# Shaping a minibinder to dihydrodipicolinate synthase from Coemansia

A lone lysine stands beside a patch rich in aromatic side chains on the target, dihydrodipicolinate synthase from Coemansia, whose sequence here may represent a single domain. A 64-residue minibinder is modelled against this patch. All structures and effects on binding described below are computed, and none has been measured.

Target sequence: MECIYHEQRSPQIRYKSWTKRELSKYTGSDNGPILIAVKGKVYDVSLGRGFYGTGCAYNVFAGRDASRLLATQSFDDGMTEAELDAPIDSLQDLTDEDLESLDAYVGLFTVKYQCVGDLIED

Starting binder: SKRELKYRHMGFELIELFADQGADPEAVREARRALERGDYRRFARILAEAFPSDYSFADRFFRR

This is the structural model for those sequences.
Amino acid sequence: MECIYHEQRSPQIRYKSWTKRELSKYTGSDNGPILIAVKGKVYDVSLGRGFYGTGCAYNVFAGRDASRLLATQSFDDGMTEAELDAPIDSLQDLTDEDLESLDAYVGLFTVKYQCVGDLIED
Amino acid sequence: SKRELKYRHMGFELIELFADQGADPEAVREARRALERGDYRRFARILAEAFPSDYSFADRFFRR
């Protein structure tokens, strides 16, 4: 038996259901894994560390449900306890233009990054 | 601007993806140059012509 891609097996990010608080641990700190949720799916974006890693332009999305930020191309001051305590963002107030942008990011993440599970409520 | 941040984020993600998939290096360089200049129509055209067509989400993103 021979392992072809040991590095791909080594991430230790098993496919599972994720709460927002569990997800929040995966911000890329200490060169660790980077997870982002987009429209209810959780992606391992560690291969995109140049975008989402510590000190990088889009690190503010790391360890979070980034759906609203991606849809609206917005930046905020980072994750908060209030965000982690709230229900998953329903996105029901987004415009059609925002939703089209979000769907494009779903397309990108689906082809570029490994999906590692679903975002769920506590 | 928000529009510029949006296009640059998606654009550079796509450039990285296509380079990793073995797209023509000349096309990748031309696409990067177009994106850096803010020429998003040219960027979209290069994507549509030089990269795998299975990424239709990208074409719609830049044609708006």
């Amino acid at each position: 038996m021979e392992c072809i891609y040991h590095e791909q097996r080594s991430p230790q990010i098993r496919y599972k259901s994720w709460t927002k608080r569990e997800l929040s641990k995966y911000t890329g700190s200490d060169n660790g894994p980077i997870l982002i949720a987009v429209k209810g799916k959780v992606y391992d974006v560690s291969l995109g560390r140049g975008f989402y890693g510590t000190g990088c332009a889009y690190n503010v999305f790391a360890g979070r449900d980034a759906s609203r930020l991606l849809a609206t191309q917005s930046f905020d001051d980072g994750m908060t306890e209030a965000e982690l305590d709230a229900p998953i963002d329903s996105l029901q107030d987004l415009t059609d233009e925002d939703l089209e942008s979000l769907d494009a990011y779903v397309g990108l993440f689906t082809v570029k990054y490994q999906c590692v599970g679903d975002l769920i409520e506590d | 601007s928000k529009r510029e941040l949006k296009y640059r984020h998606m654009g550079f993600e796509l450039i990285e993806l296509f380079a990793d998939q073995g797209a023509d290096p000349e096309a990748v360089r031309e696409a990067r140059r177009a994106l850096e200049r803010g020429d998003y129509r040219r960027f979209a055209r290069i994507l549509a012509e030089a990269f795998p067509s299975d990424y239709s989400f990208a074409d719609r993103f830049f044609r708006r």

The binder's first helix supplies most of the interface. Its His9 and Glu13 meet the target's tyrosines, while Glu13 and Glu16 pair with the lysine, target Lys112. From the fourth helix, binder Phe57 lies against the target helix bearing Ala104 and Leu108. Each candidate carries changes to the binder and is compared with the working design, the best found up to that point.

## The two ends of the binder

The candidate Lys2Tyr/Lys6Met/Phe57Tyr leaves predicted affinity about the same, so the starting sequence remains the working design. In the first helix, Tyr2 reaches target Phe75, and Met6 exchanges the lysine's hydrogen bond to target Ser101 for nonpolar contacts with target Phe61, Leu70 and Phe75. In the fourth, Tyr57 keeps target Gly107 and Leu108 but loses Ala104 and Val111. These shifts may offset one another.

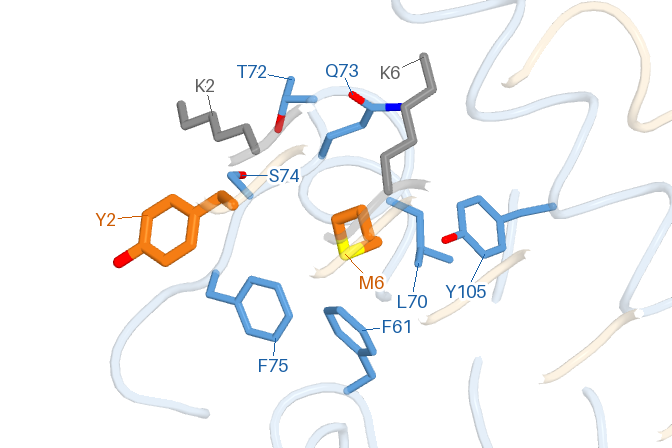
Lys6Met and Lys2Tyr near target Leu70, Gln73, Phe75 and Tyr105, with old side chains in gray, new ones in orange and target residues in blue. Each close-up shows one of several predicted models, with close polar atoms joined by dashes; a bond that most other predictions lack is treated as absent in the text.

Leu5Met/Phe57Leu/Arg64Glu brings a predicted loss. Met5, in the first helix, settles against target Gln73 and Phe75, but Leu57 retains only target Val111 from the stretch that the phenyl ring covered. At the binder's C terminus, charge reversal removes the salt bridge to target Glu100. Either the reduced packing or the reversed charge could be responsible.

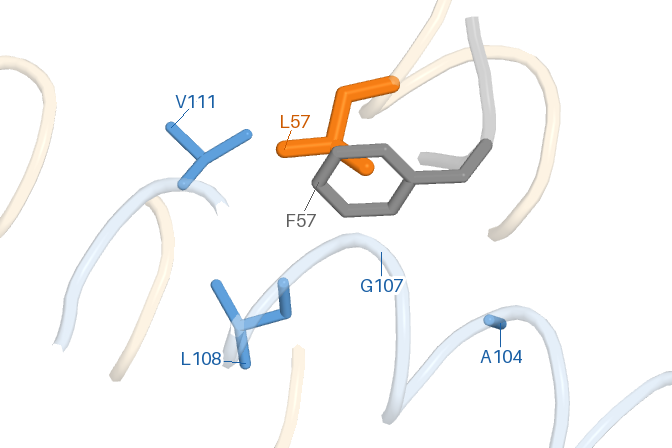
Phe57Leu beside target Ala104, Gly107, Leu108 and Val111.

With Lys2Asn/Asp20Leu, predicted affinity increases, and this candidate becomes the working design. The changes lie at opposite ends of the first helix. Asn2 hydrogen-bonds to the backbone of target Thr72, which the lysine only grazed, and Leu20 finds a nonpolar partner in target Leu47, where the aspartate had no lasting contact. Binder Arg3 also gains a salt bridge to target Glu97. The benefit cannot be assigned to either change alone.

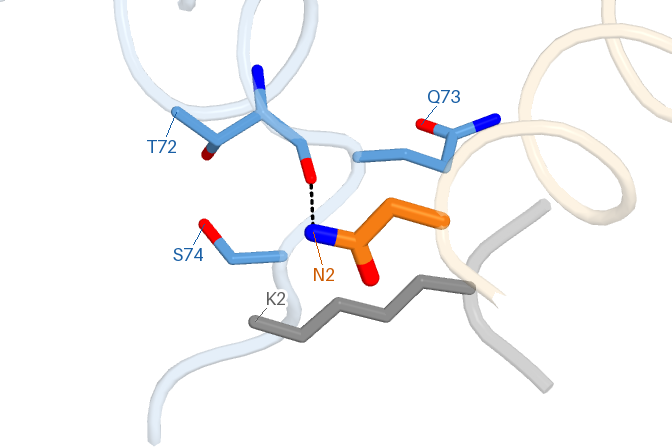
Lys2Asn next to target Thr72, Gln73 and Ser74.

Arg64Gln makes no appreciable difference to predicted affinity and is set aside. The neutral glutamine gives up the salt bridge to target Glu100, while binder His9 recovers a hydrogen bond to target Tyr105. An ion pair at a chain end, probably mobile and well solvated, may be worth little.

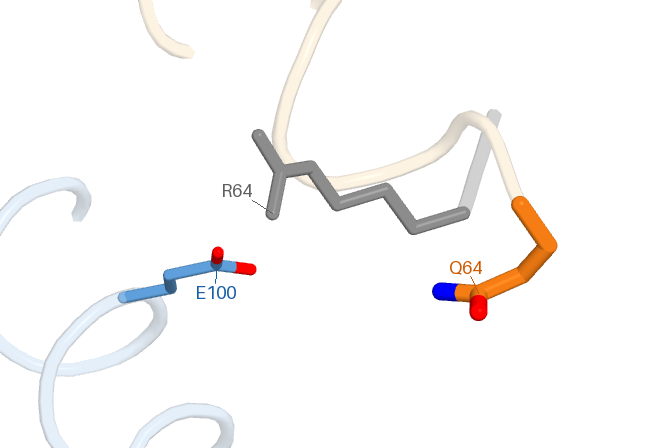
Arg64Gln and target Glu100.

## The first helix along the aromatic patch

For Leu5Glu/Glu13Pro, the predicted loss is large. The candidate cannot be placed reliably on the target, so its contacts are unknown. Previously, Leu5 touched target Gln73, and Glu13 hydrogen-bonded to target Tyr52 and Tyr113 while pairing with Lys112. Proline cannot supply those side-chain bonds and tends to disrupt a helix, although the new charge at position 5 may also contribute.

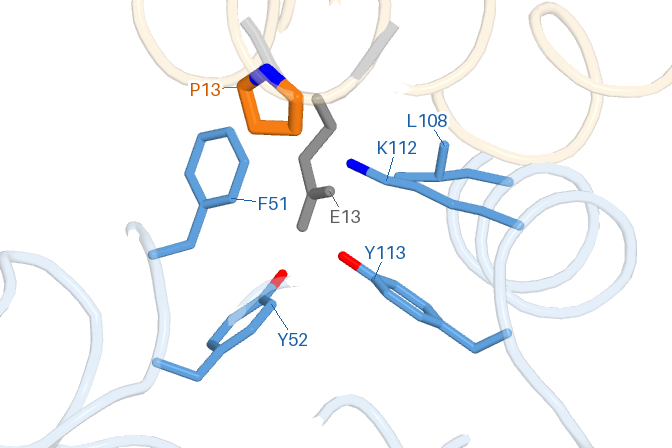
Glu13Pro, laid onto the earlier design's pose, among target Phe51, Tyr52, Lys112 and Tyr113.

Predicted affinity is essentially unchanged by Leu20Val, and the working design keeps its leucine. The shorter valine no longer holds contact with target Leu47, which suggests that this peripheral packing adds little.

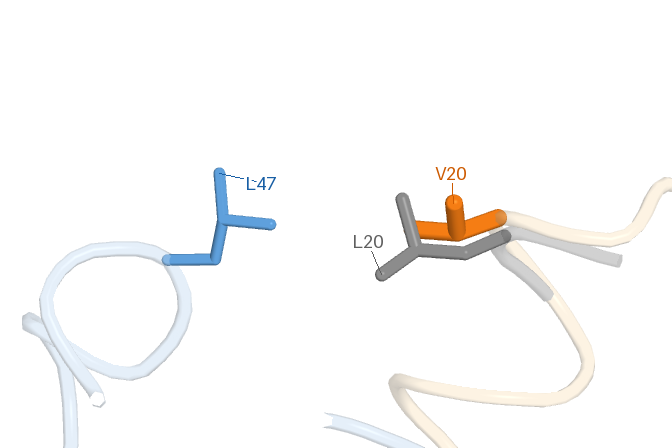
Leu20Val near target Leu47.

Arg3His/His9Phe produces a large predicted loss. His3 forfeits the salt bridge to target Glu97. Phe9 still lies among target Tyr52, Tyr58, Phe61 and Tyr105, but lacks the ring nitrogens needed to hydrogen-bond with target Tyr52 and Gln73. Binder Lys6 also loses its links to target Ala71 and Asp98. The polar bonds appear to matter, though the two changes cannot be separated.

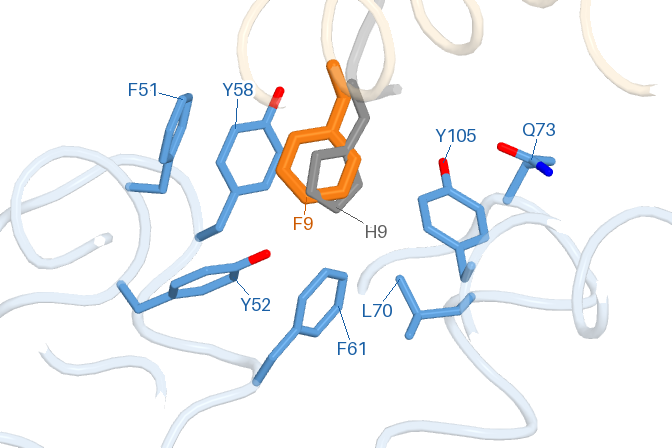
His9Phe among target Tyr52, Tyr58, Phe61, Gln73 and Tyr105.

Under Glu13Leu/Asp54Asn, predicted affinity decreases sharply, and modelling finds no dependable arrangement of the complex. Asp54, in the fourth helix, only brushed target Val111. The likelier cause is Leu13, which suits nonpolar neighbours such as target Leu108 but offers nothing to the tyrosine hydroxyls or the charge of target Lys112.

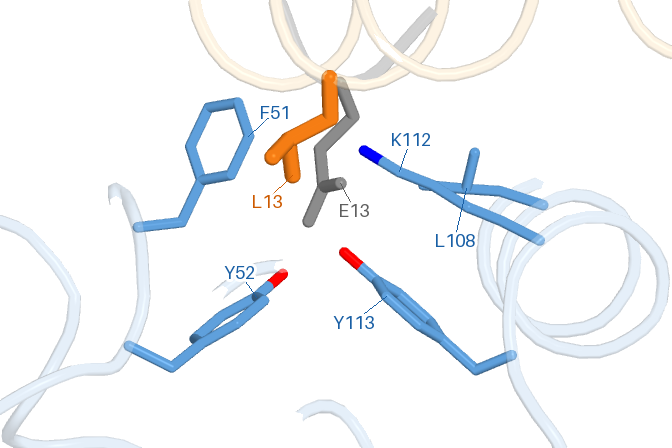
Glu13Leu, superimposed on the earlier design's pose, with target Tyr52, Leu108, Lys112 and Tyr113.

The single change Glu13Asp gives a large predicted loss. Aspartate preserves the hydrogen bonds to target Tyr52 and Tyr113 and the salt bridge to Lys112, but no longer packs against either tyrosine. Farther along the helix, binder Asn2 and Arg3 lose their bonds to target Thr72 and Glu97. A side chain shorter by one methylene may reach its partners only at the expense of the helix's fit elsewhere.

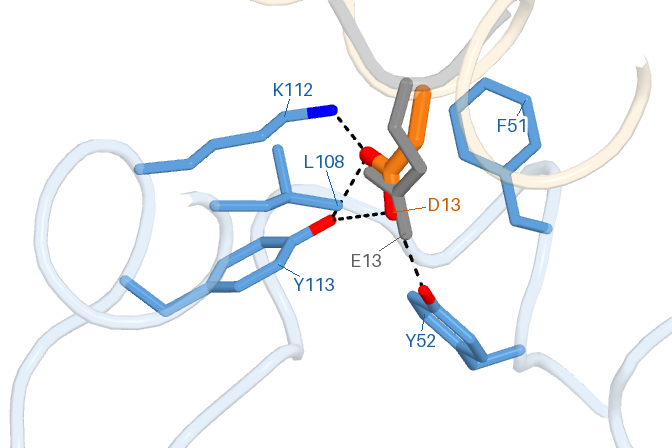
Glu13Asp with target Phe51, Tyr52, Leu108, Lys112 and Tyr113.

Predicted affinity decreases with Arg3Ile/Glu16Gln. Ile3 cannot pair with target Glu97, and binder Asn2 loses its hydrogen bond to target Thr72. Gln16 stays against target Phe51 and gains a bond to the backbone of target Leu47, but its salt bridge with target Lys112 becomes a neutral hydrogen bond. Charge pairing is thus removed at both ends of the helix, and either could account for the decline.

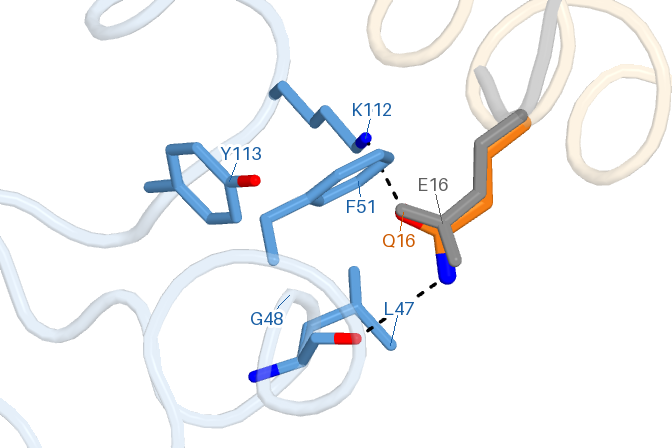
Glu16Gln beside target Leu47, Phe51 and Lys112.

A large predicted loss follows from Glu16Lys/Arg64Lys, for which no trustworthy binding orientation emerges. Position 64 stays positive and has already tolerated glutamine. Suspicion therefore falls on Lys16, which replaces a salt-bridge partner of target Lys112 with a charge likely to repel it.

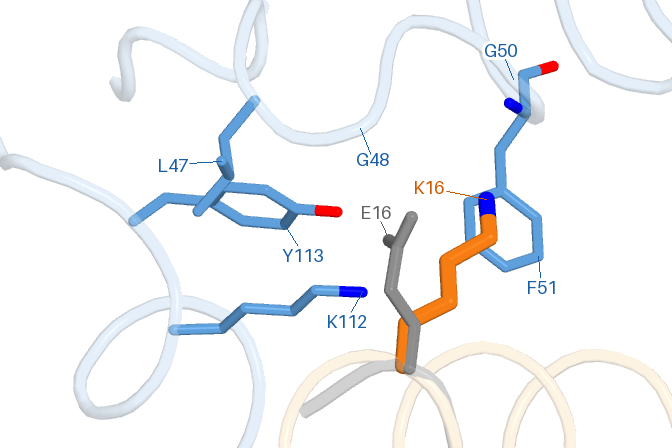
Glu16Lys, placed on the earlier design's pose, near target Phe51 and Lys112.

Glu13Met lowers predicted affinity steeply. Methionine packs against target Tyr52, Tyr58, Tyr105 and Leu108, but the side-chain hydrogen bonds and salt bridge vanish. The binder moves on the surface, and its Asn2 and Arg3 lose their polar partners. Taken with the aspartate result, this implies that the position needs both a carboxylate and sufficient reach.

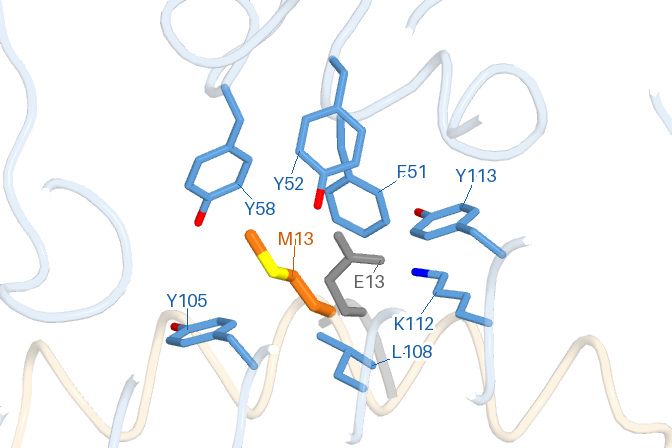
Glu13Met among target Tyr52, Tyr58, Tyr105, Leu108 and Lys112.

## The nonpolar face and its borders

Leu17Met/Phe57Gln results in a predicted loss. Met17, in the first helix, keeps contact with target Lys112 and adds Val111. Gln57 makes no persistent contact where the phenyl ring covered target Ala104, Gly107 and Leu108, and binder His9 loses some of its contacts too. A polar amide is probably a poor match for this nonpolar stretch, though the effect of Met17 is not isolated.

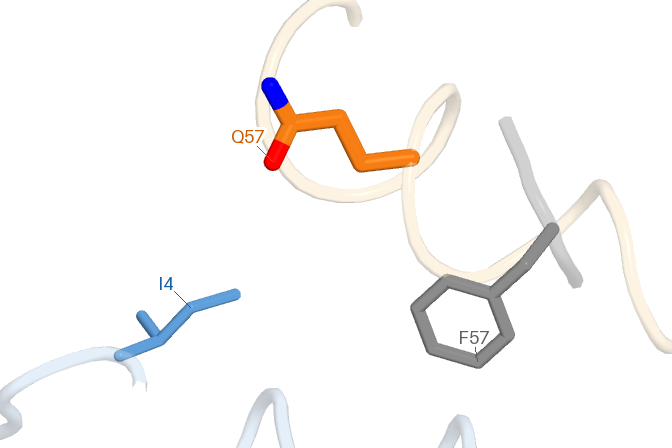
Phe57Gln, with the old binder laid onto the new pose and target Ile4 shown.

Phe12Trp yields a predicted gain and is carried into the working design. Both the old and new rings lie against target Phe51 from the first helix, and binder Leu17 and Asp54 now touch target Val111. The broader indole may cover the phenylalanine more fully, but since its partner is unchanged, the contacts explain the gain only in part.

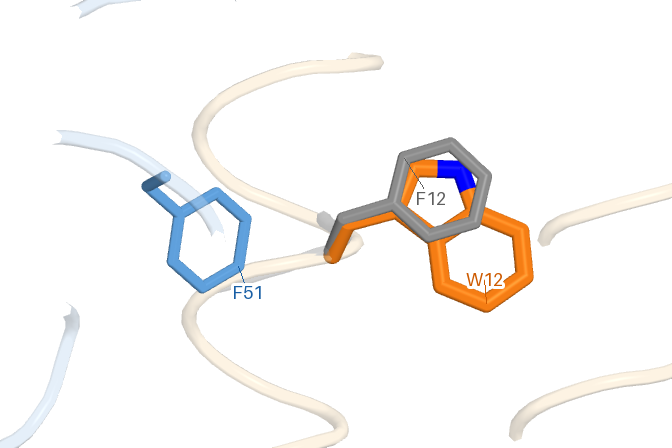
Phe12Trp against target Phe51.

Predicted affinity increases with Lys6Ala/Met10Ile/Arg64Gln, which becomes the working design. Ala6 gives up the lysine's polar bonds, including those to target Asp98 and Ser101, and simply rests against target Tyr105. Ile10 keeps the methionine's target partners, Ala104, Tyr105 and Leu108. Position 64, by now without a stable partner, remains marginal. Binder Arg3 gains a salt bridge to target Glu100, and His9 trades its hydrogen bond to target Gln73 for one to Tyr105. Compact side chains may seat the helix better. Arg64Gln was neutral earlier, which points toward the other two changes without distinguishing them.

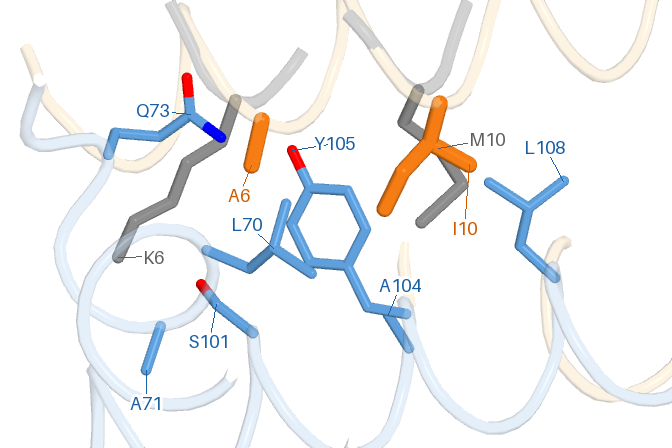
Lys6Ala and Met10Ile near target Ser101, Ala104, Tyr105 and Leu108.

The predicted loss from Phe57Thr is large. Threonine touches only target Gly107, abandoning Ala104, Leu108 and Val111, and binder Asp54 and Phe61 also lose contacts. Because glycine and alanine present so little side chain, this surface probably needs a broad ring to cover it. That reading fits the earlier candidates, in which predicted affinity held with tyrosine and fell with leucine or glutamine, each alongside other changes.

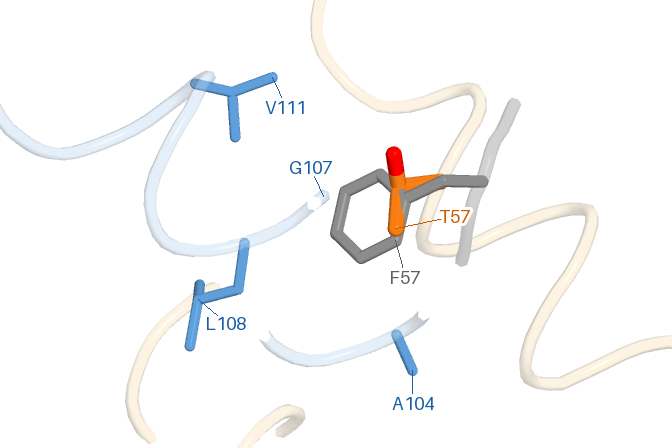
Phe57Thr beside target Ala104, Gly107, Leu108 and Val111.

With Asn2Arg/Glu13Ala/Leu14Ala, predicted affinity falls far below that of the working design. Arg2 retains the bond to target Thr72 and adds a salt bridge to Asp98. Ala13, however, keeps only its contact with target Phe51 and a backbone hydrogen bond to Lys112, while neighbouring Ala14 scarcely reaches target Leu108, against which the leucine packed. Given the other results at position 13, the missing carboxylate is the likeliest cause.

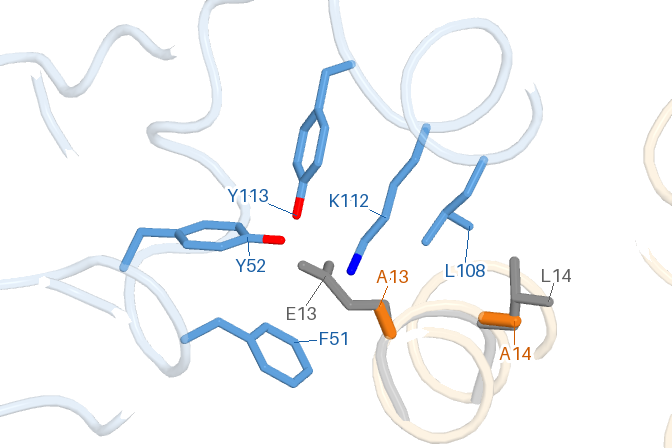
Glu13Ala and Leu14Ala with target Phe51, Tyr52, Leu108, Lys112 and Tyr113.

## The interface as a whole

The best design overall carries Lys2Asn/Lys6Ala/Met10Ile/Phe12Trp/Asp20Leu/Arg64Gln. It shows a large predicted gain over the starting binder, and its interface is modelled with confidence.

Final binder: SNRELAYRHIGWELIELFALQGADPEAVREARRALERGDYRRFARILAEAFPSDYSFADRFFRQ

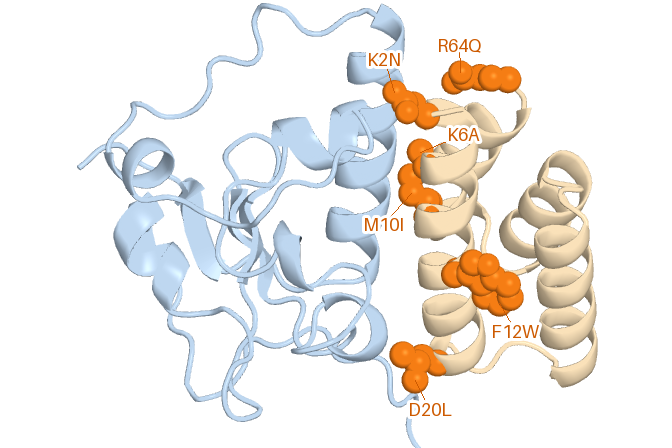
The final complex, with the target in pale blue, the binder in pale orange and side chains that differ from the start as orange spheres.

The predictions most clearly favor glutamate at binder position 13, reaching target Tyr52, Tyr113 and Lys112, and a broad aromatic ring at position 57, covering the target from Ala104 to Val111. They also prefer tryptophan to phenylalanine at position 12, against target Phe51.

Evidence from combined changes is less direct. It supports histidine at binder position 9 among the target's tyrosines, glutamate at 16 beside target Lys112, and arginine at 3 facing target Glu97 and Glu100. Asparagine at 2 and compact nonpolar residues at 6 and 10 belong to favored combinations. Binder position 20 accepts leucine or valine, and 64 accepts arginine or glutamine.

The models argue against shortening or neutralizing binder Glu13, placing a positive charge beside target Lys112, stripping the hydrogen-bonding groups from binder His9, or replacing the ring at binder position 57 with a small or nonaromatic side chain.